The surface a binder has to cover here is awkward because it asks for two kinds of chemistry at once. Exposed aromatic rings and aliphatic side chains want nonpolar partners, yet arginines and lysines crowd around them, and each carries a positive charge that a binder must either answer with a negative or polar group or keep its own positive charges away from. Asparagines and a glutamine add polar groups that would like hydrogen-bonding partners. The target is a YdhG-like domain-containing protein from Larkinella, possibly shown as a single domain, and the binder is a nanobody, a single antibody domain that makes contact mostly through three loops, CDR1, CDR2 and CDR3. Both the structures and the verdicts on binding below were computed, and none of them was measured in an experiment.

Target sequence: MTVDEYINRQTPEIHRLLDHIRRLILEAAPRIQEKINWGVPFYSHKGQLCYLNPLRSSEVAVDLCFLRGYELTNAQNVLENRGRRTVRSLVIRAGEVNEELIRELLQEAIQLNETSKEKPATFQRKRD

Starting nanobody sequence: EVQLVESGGGLVQAGESLRLSCAASGSLSDFETVGWYRQPPGKQREGVAAIIDDDTILYAESVKGRFAISKANAKNTVYLQMNSLRPEDTAVYYCKVDYGTRGYWGQGTQVTVSS

Predicted starting complex, target first:
Amino acid sequence: MTVDEYINRQTPEIHRLLDHIRRLILEAAPRIQEKINWGVPFYSHKGQLCYLNPLRSSEVAVDLCFLRGYELTNAQNVLENRGRRTVRSLVIRAGEVNEELIRELLQEAIQLNETSKEKPATFQRKRD
Amino acid sequence: EVQLVESGGGLVQAGESLRLSCAASGSLSDFETVGWYRQPPGKQREGVAAIIDDDTILYAESVKGRFAISKANAKNTVYLQMNSLRPEDTAVYYCKVDYGTRGYWGQGTQVTVSS
Repeated sequence: MTVDEYINRQTPEIHRLLDHIRRLILEAAPRIQEKINWGVPFYSHKGQLCYLNPLRSSEVAVDLCFLRGYELTNAQNVLENRGRRTVRSLVIRAGEVNEELIRELLQEAIQLNETSKEKPATFQRKRD
Repeated sequence: EVQLVESGGGLVQAGESLRLSCAASGSLSDFETVGWYRQPPGKQREGVAAIIDDDTILYAESVKGRFAISKANAKNTVYLQMNSLRPEDTAVYYCKVDYGTRGYWGQGTQVTVSS
């Protein structure tokens, strides 16, 4: 399944919101990779960047989830922790899309990938 | 190096249930994401279900309400409970774990659902 196909299967309001956020992500840097992973859009740029998770609520909202969120400054004090180890996220509601804020968050996440590696992706062997 | 071994596949009738297991050689609590993919006959591999950061659970739209992912960290095992199976659920099912940019795949287990 492509991201286009995924978005086309959503309700019209979620579709528009996803398209809007998707455009901001793809514009944030050249050659951002986009794919469906575990049923939602995932994005990478020199490492893991973010994924989009439509919320199951009465509100029309999408959770923008930063995979290296714990390494972001959160200077704007807008990213939620929710007891998660690495992911930090911003719930974006229809009619409340703050493009400048989202671009700032995306730029910090991109800069993080460009200037520092993620924690080593080292998986240890099963202990004997 | 992480090794993953899937089990629990087989041949079942439409409407029946199966439970898949994936035993990991490393600690499952060390991985950011653990999950299941499937590859239907003649199609590309697609994501089915995942647990992210021991918190967020994601499902492909086609399996929501029918499949349930869980894990037992003490047993280093992730499970996929598949209820109300349909012929279109026929696929090789793969366990996958992620840590940073690295992903590790199991060998797969066949699930066949006859009408």

Residues are numbered sequentially along each chain, not by an antibody scheme. In the starting model, the nanobody's CDR2 covered the target's Trp38: Ala50 and Leu58 both packed there, and Leu58 also reached Val40. Nearby, the binder's Ile52 packed against Tyr51 of the target, while its Asp53 hydrogen-bonded to Thr86 and to the backbone of Thr86 and Val87. From CDR1, the binder's Phe31 lay against the target's Phe123. Each round below changed one or two binder residues in the running best, the strongest predicted design up to that point.

Round 1 combined two mutations, phenylalanine 31 to aspartate in CDR1 and threonine 56 to valine in CDR2. The modelled interaction got weaker, and the running best stayed as it was. Phe31 had packed on the target's Phe123, while Thr56 had only grazed Tyr51 and Asn53. The model did not settle on a reliable placement for the variant, so its new contacts cannot be read. A charged aspartate is probably a poor partner for the ring of Phe123, though the two changes were not separated.

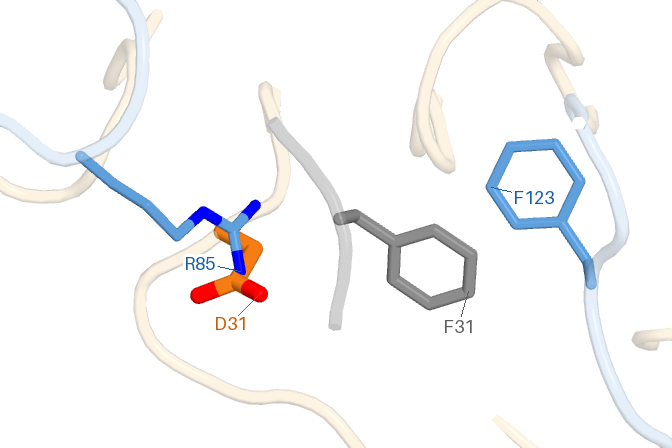
Phenylalanine 31 to aspartate, laid onto the earlier design's pose, with the old side chain in gray, the new one in orange and the target's Arg85 and Phe123 in blue. Only one of the repeated predictions is pictured each time, with dashes for its possible hydrogen bonds; the text counts only contacts that most of the models share.

Round 2 paired aspartate 30 to glutamate in CDR1 with leucine 58 to tyrosine in CDR2. This too made the modelled interaction weaker, and neither mutation was kept. Asp30 had made only a light contact with the target's Arg85, whereas Leu58 had packed on Trp38 and Val40. Again the variant's placement was uncertain. Tyrosine is bulkier and more polar than leucine, which may suit that nonpolar patch less well, but the pair leaves the blame unassigned.

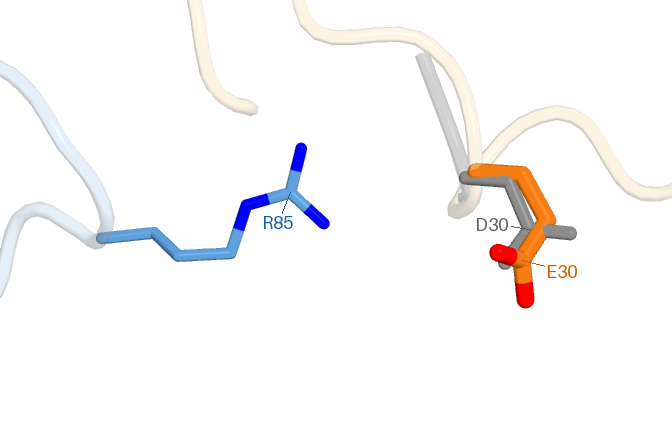
Aspartate 30 to glutamate, laid onto the earlier design's pose, with the target's Arg85.

Round 3 tested a single mutation in CDR2, alanine 50 to tyrosine. The modelled interaction became weaker, so alanine stayed. Ala50 had packed its small side chain on the target's Trp38; with tyrosine, the model gave no dependable interface. The likely problem is size, since a large ring must find room where a methyl group had sat.

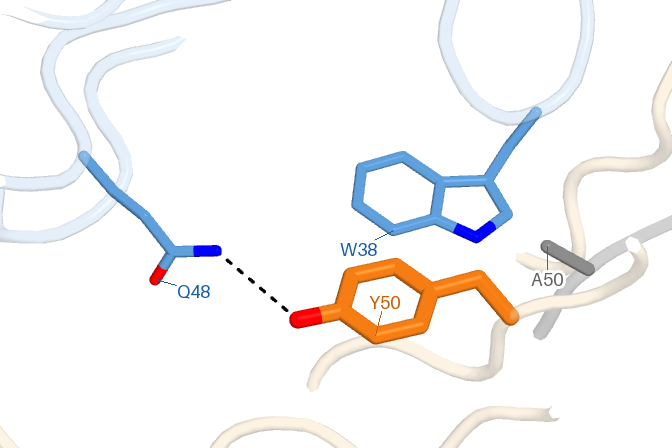
Alanine 50 to tyrosine, with the target's Trp38 and Gln48.

Round 4 returned to the same position with alanine 50 to leucine. Once more the modelled interaction weakened, and the running best did not change. Leucine is nonpolar, as a neighbor of Trp38 might be expected to be, but it is much larger than alanine, and the model could not place this variant reliably either. Bulk therefore looks like a more probable obstacle than polarity.

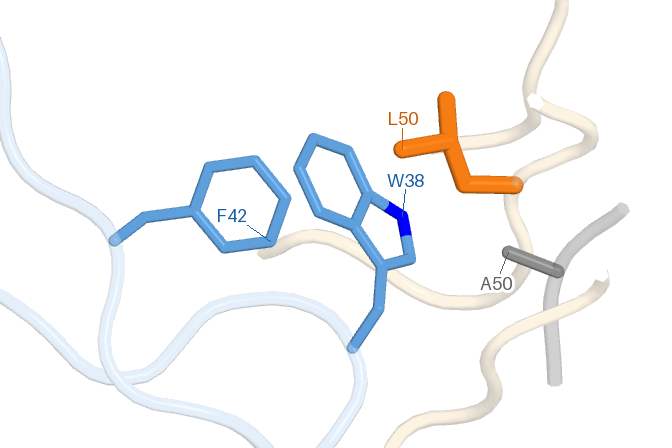
Alanine 50 to leucine, with the target's Trp38 and Phe42.

Round 5 moved to CDR3 with arginine 102 to tyrosine. The modelled interaction got stronger, and the mutation was carried forward. Arg102 had packed on the target's small Ala121; Tyr102 instead packed on Lys119 and Arg125, and the backbone of the binder's Phe31 gained a hydrogen bond to Arg85. Contact with two long side chains in place of one small one may account for the gain.

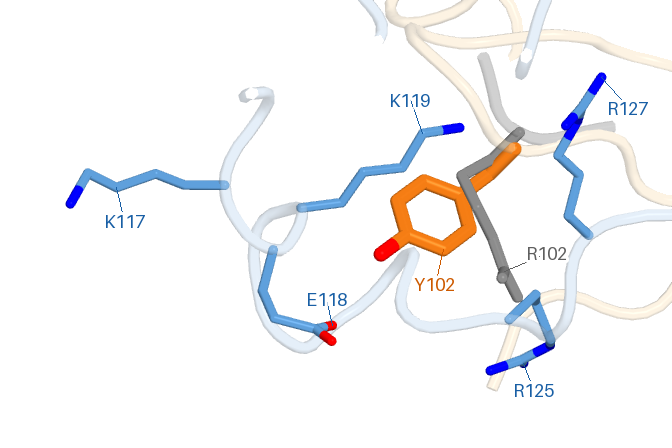
Arginine 102 to tyrosine, the old binder laid onto the new pose, with the target's Lys117, Glu118, Lys119, Arg125 and Arg127.

Round 6 joined tyrosine 59 to phenylalanine in CDR2 with threonine 101 to arginine in CDR3. The prediction was again a stronger interaction, and both mutations entered the running best. The contacts do not explain why. Residue 59 brushed the target's Trp38 and Gly39 before and after, while residue 101 gave up its packing on Lys46 and Asn113 for a faint touch on Lys117. The benefit belongs to the pair, with no way to divide it.

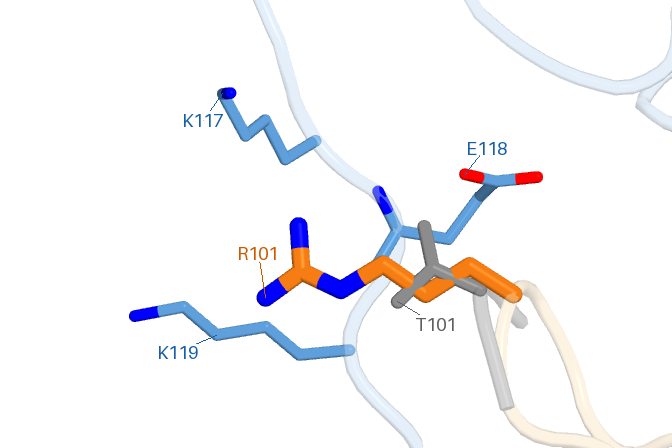
Threonine 101 to arginine, the old binder laid onto the new pose, with the target's Lys117, Glu118 and Lys119.

Round 7 tried serine 27 to glutamate in CDR1. The modelled interaction was about as strong as before, and the mutation was not adopted. Ser27 had no lasting contact with the target, and Glu27 managed only a light one with Thr122, although the binder's Glu32 now packed on Thr86. A side chain this far out on the edge probably has little to act on.

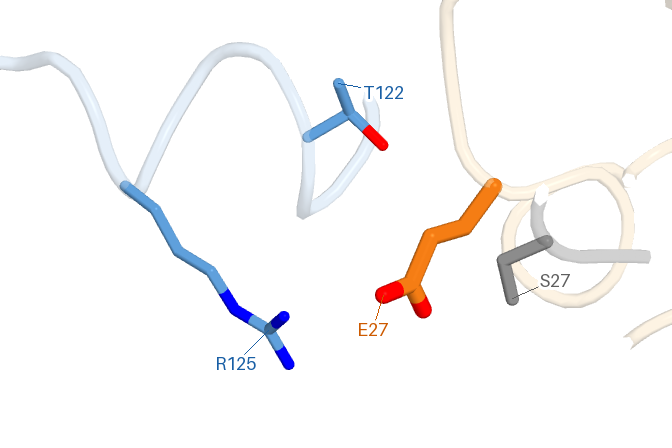
Serine 27 to glutamate, with the target's Thr122 and Arg125.

Round 8 changed glycine 100 to arginine in CDR3. The modelled interaction became far stronger, and the mutation was carried forward. Yet Arg100 itself made no lasting contact, where Gly100 had lightly touched the target's Gln48. Instead the whole pose shifted. The binder's Glu32 packed on Thr86 and its Arg101 on Arg68, despite their like charges, while Val2 and Phe31 lost their packing on Phe123 and Phe31 its backbone hydrogen bond to Arg85. This exchange does not account for so large a gain.

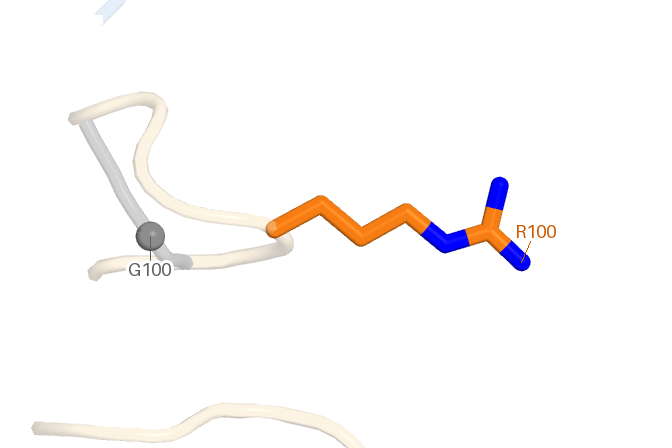
Glycine 100 to arginine, the old binder laid onto the new pose, with no target residue close enough to be drawn.

Round 9 combined isoleucine 52 to serine in CDR2 with tyrosine 102 to glutamate in CDR3. The modelled interaction became far weaker, and both mutations were dropped. Ile52 had packed on the target's Tyr51 and Tyr102 on Lys119, but no trustworthy placement emerged for the variant. Serine offers less nonpolar surface to Tyr51, which may be part of the loss; the share due to glutamate is unknown.

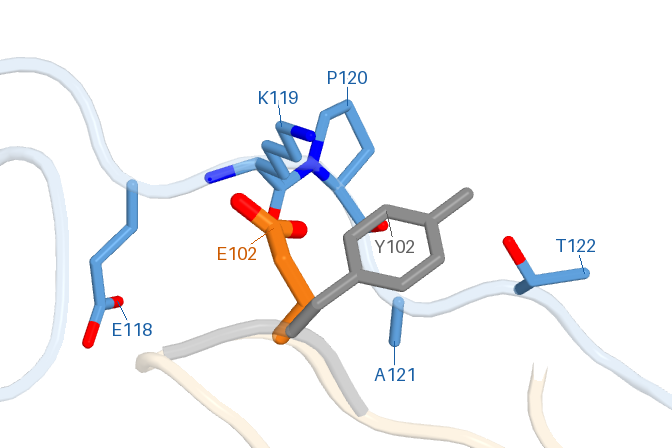
Tyrosine 102 to glutamate, laid onto the earlier design's pose, with the target's Glu118, Lys119, Pro120, Ala121 and Thr122.

Round 10 put together phenylalanine 59 to isoleucine in CDR2 and tyrosine 102 to lysine in CDR3. The modelled interaction barely changed in strength, and the running best was retained. Ile59 formed a backbone-to-backbone hydrogen bond with the target's Trp38, and Lys102 still packed on Lys119 while adding a hydrogen bond to Thr122. The two lysines repel each other, which may have offset what the new bonds offered.

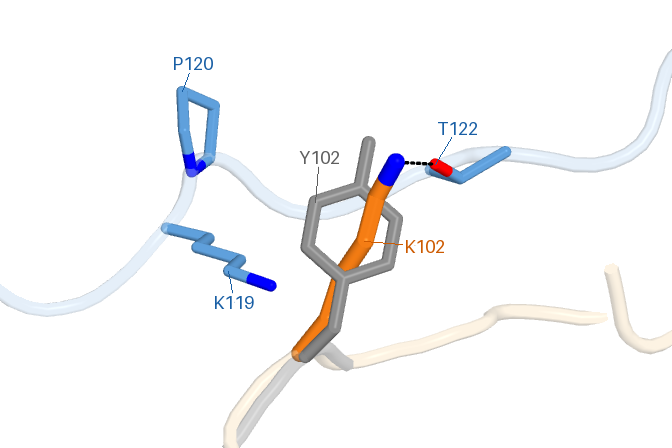
Tyrosine 102 to lysine, with the target's Lys119, Pro120 and Thr122.

Round 11 tested arginine 101 to leucine in CDR3. The modelled interaction got weaker, and arginine remained. Arg101 had packed on the target's Arg68 despite the matching charges; Leu101 packed on Ser116 instead. Removing the repulsion did not help, perhaps because nonpolar leucine suits these polar surroundings poorly.

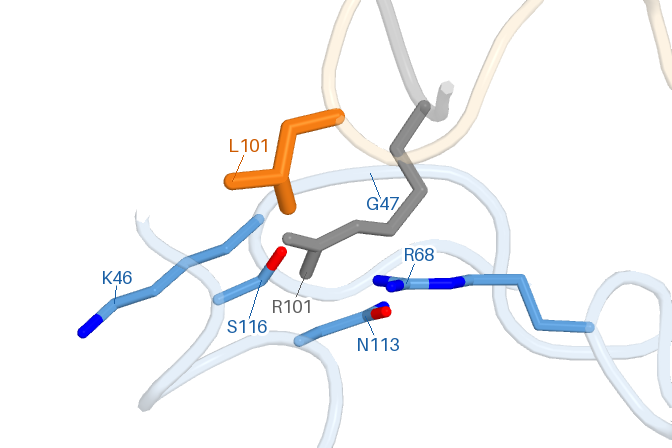
Arginine 101 to leucine, the old binder laid onto the new pose, with the target's Lys46, Gly47, Arg68, Asn113 and Ser116.

Round 12 paired aspartate 30 to phenylalanine in CDR1 with aspartate 98 to glutamate in CDR3. The modelled interaction got stronger, and both mutations were carried forward. Glu98 hydrogen-bonded to the target's Gln48, which Asp98 had only skimmed; the longer side chain may have made that possible. Residue 30 went from a light touch on Arg85 to a hydrogen bond from its backbone, so the new ring was not what made that bond. The pose also shifted: Phe31 regained its backbone bond to Arg85, Glu32 packed on that same arginine, Arg100 packed on Tyr70, and Arg101 left Arg68. The two mutations cannot be credited separately.

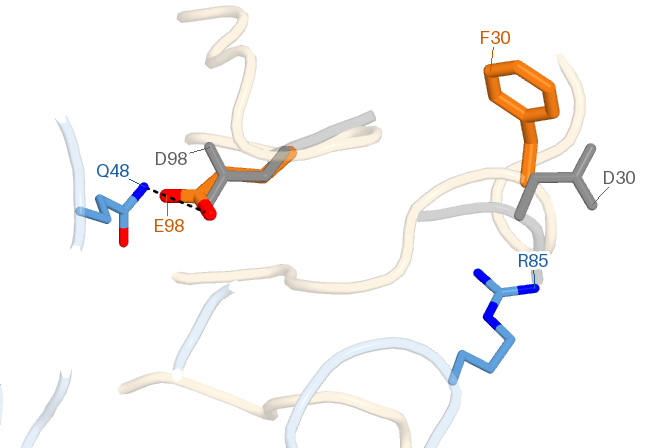
Aspartate 30 to phenylalanine and aspartate 98 to glutamate, with the target's Gln48 and Arg85.

Round 13 repeated alanine 50 to leucine, now in the improved background. The modelled interaction became far weaker, and alanine stayed. Ala50 still packed on the target's Trp38, and the leucine variant again had no reliable placement. The earlier inference holds: there is probably too little room here for a larger side chain.

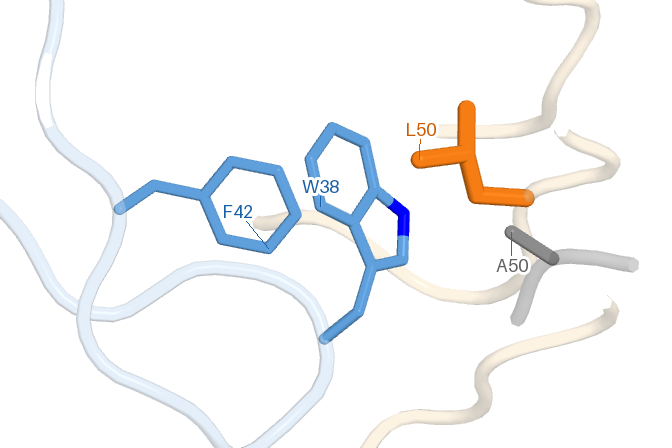
Alanine 50 to leucine in the later design, with the target's Trp38 and Phe42.

Round 14 changed threonine 33 to tyrosine in CDR1. The modelled interaction became far weaker, and the mutation was rejected. Tyr33 did pack on the target's Trp38, which Thr33 had barely met, and the backbone of the binder's Trp36 gained a hydrogen bond to Trp38. But the pose moved: Glu32 lost Arg85, Arg100 lost Tyr70 and came near the like-charged Arg68, and Arg101 lost Gln48. The bulk of tyrosine probably forced that costly shift.

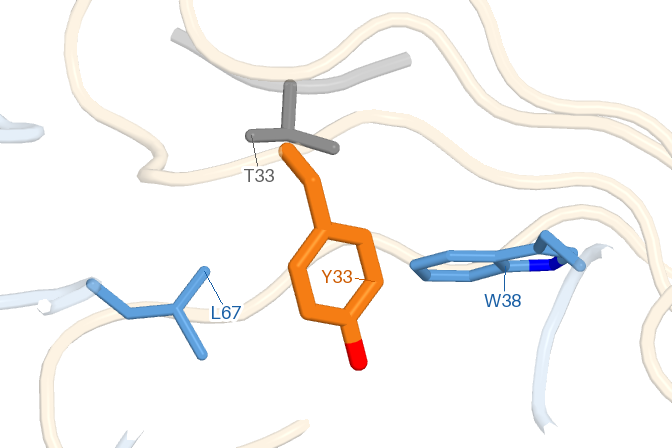
Threonine 33 to tyrosine, with the target's Trp38 and Leu67.

Round 15 combined serine 29 to arginine in CDR1 with tyrosine 102 to phenylalanine in CDR3. The modelled interaction held at about the same strength, and neither mutation was adopted. Residue 29 kept its backbone hydrogen bond to the target's Arg85. Tyr102 had hydrogen-bonded to the backbone of Lys119 and packed on Lys119 and Pro120, whereas Phe102, lacking the hydroxyl, only grazed Pro120 and Arg127. Those contacts may be worth little, unless Arg29 made up for their loss.

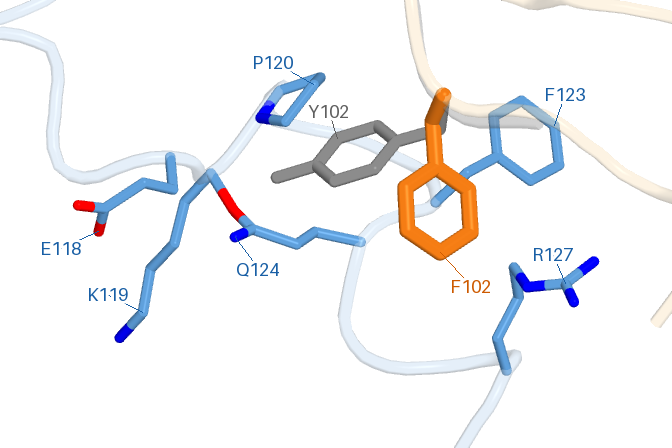
Tyrosine 102 to phenylalanine, with the target's Glu118, Lys119, Pro120, Phe123, Gln124 and Arg127.

The best design overall was therefore the one reached in round 12, with a predicted interaction far stronger than the starting nanobody's. It carries phenylalanine at 30 and 59, glutamate at 98, arginine at 100 and 101, and tyrosine at 102.

Best design sequence: EVQLVESGGGLVQAGESLRLSCAASGSLSFFETVGWYRQPPGKQREGVAAIIDDDTILFAESVKGRFAISKANAKNTVYLQMNSLRPEDTAVYYCKVEYRRYGYWGQGTQVTVSS

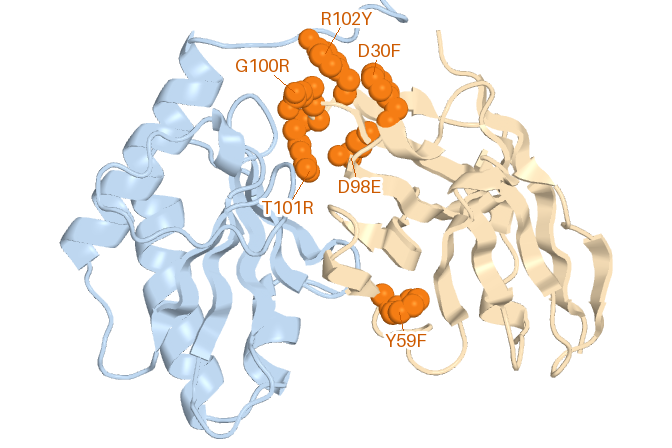
The whole final complex, with the target in pale blue, the binder in pale orange and the side chains that differ from the start shown as orange spheres.

What this target wants, as far as the predictions go, is a nonpolar CDR2 fitted closely around its Trp38. They favor a small alanine at binder position 50, where tyrosine failed once and leucine twice, and threonine rather than tyrosine at 33. Ile52 and Leu58 supply nonpolar packing on Trp38 and its neighbors Val40, Phe42 and Tyr51; replacing either came with a loss, though always alongside a second mutation. Asp53, never varied, hydrogen-bonds to Thr86 and the backbone of Thr86 and Val87 and packs near Arg84 and Arg85, so an acidic group there looks worth keeping.

In CDR3, the predictions favor arginine over glycine at 100 and over leucine at 101. In the final model Arg100 packs on Tyr70, and Arg101 hydrogen-bonds to Thr86 and the backbone of Leu67, so positive charge is not ruled out even on this arginine-rich surface. Position 102 is more forgiving: tyrosine beat the original arginine, while lysine and phenylalanine, each tested with a partner mutation, came out level with it. Glutamate there appeared only in a pair that did far worse, so it remains doubtful. Glutamate 98, which hydrogen-bonds to Gln48, and phenylalanine 30 are favored together, as are phenylalanine 59 and arginine 101 as a pair. The clearest things to avoid are bulk at 50 and 33.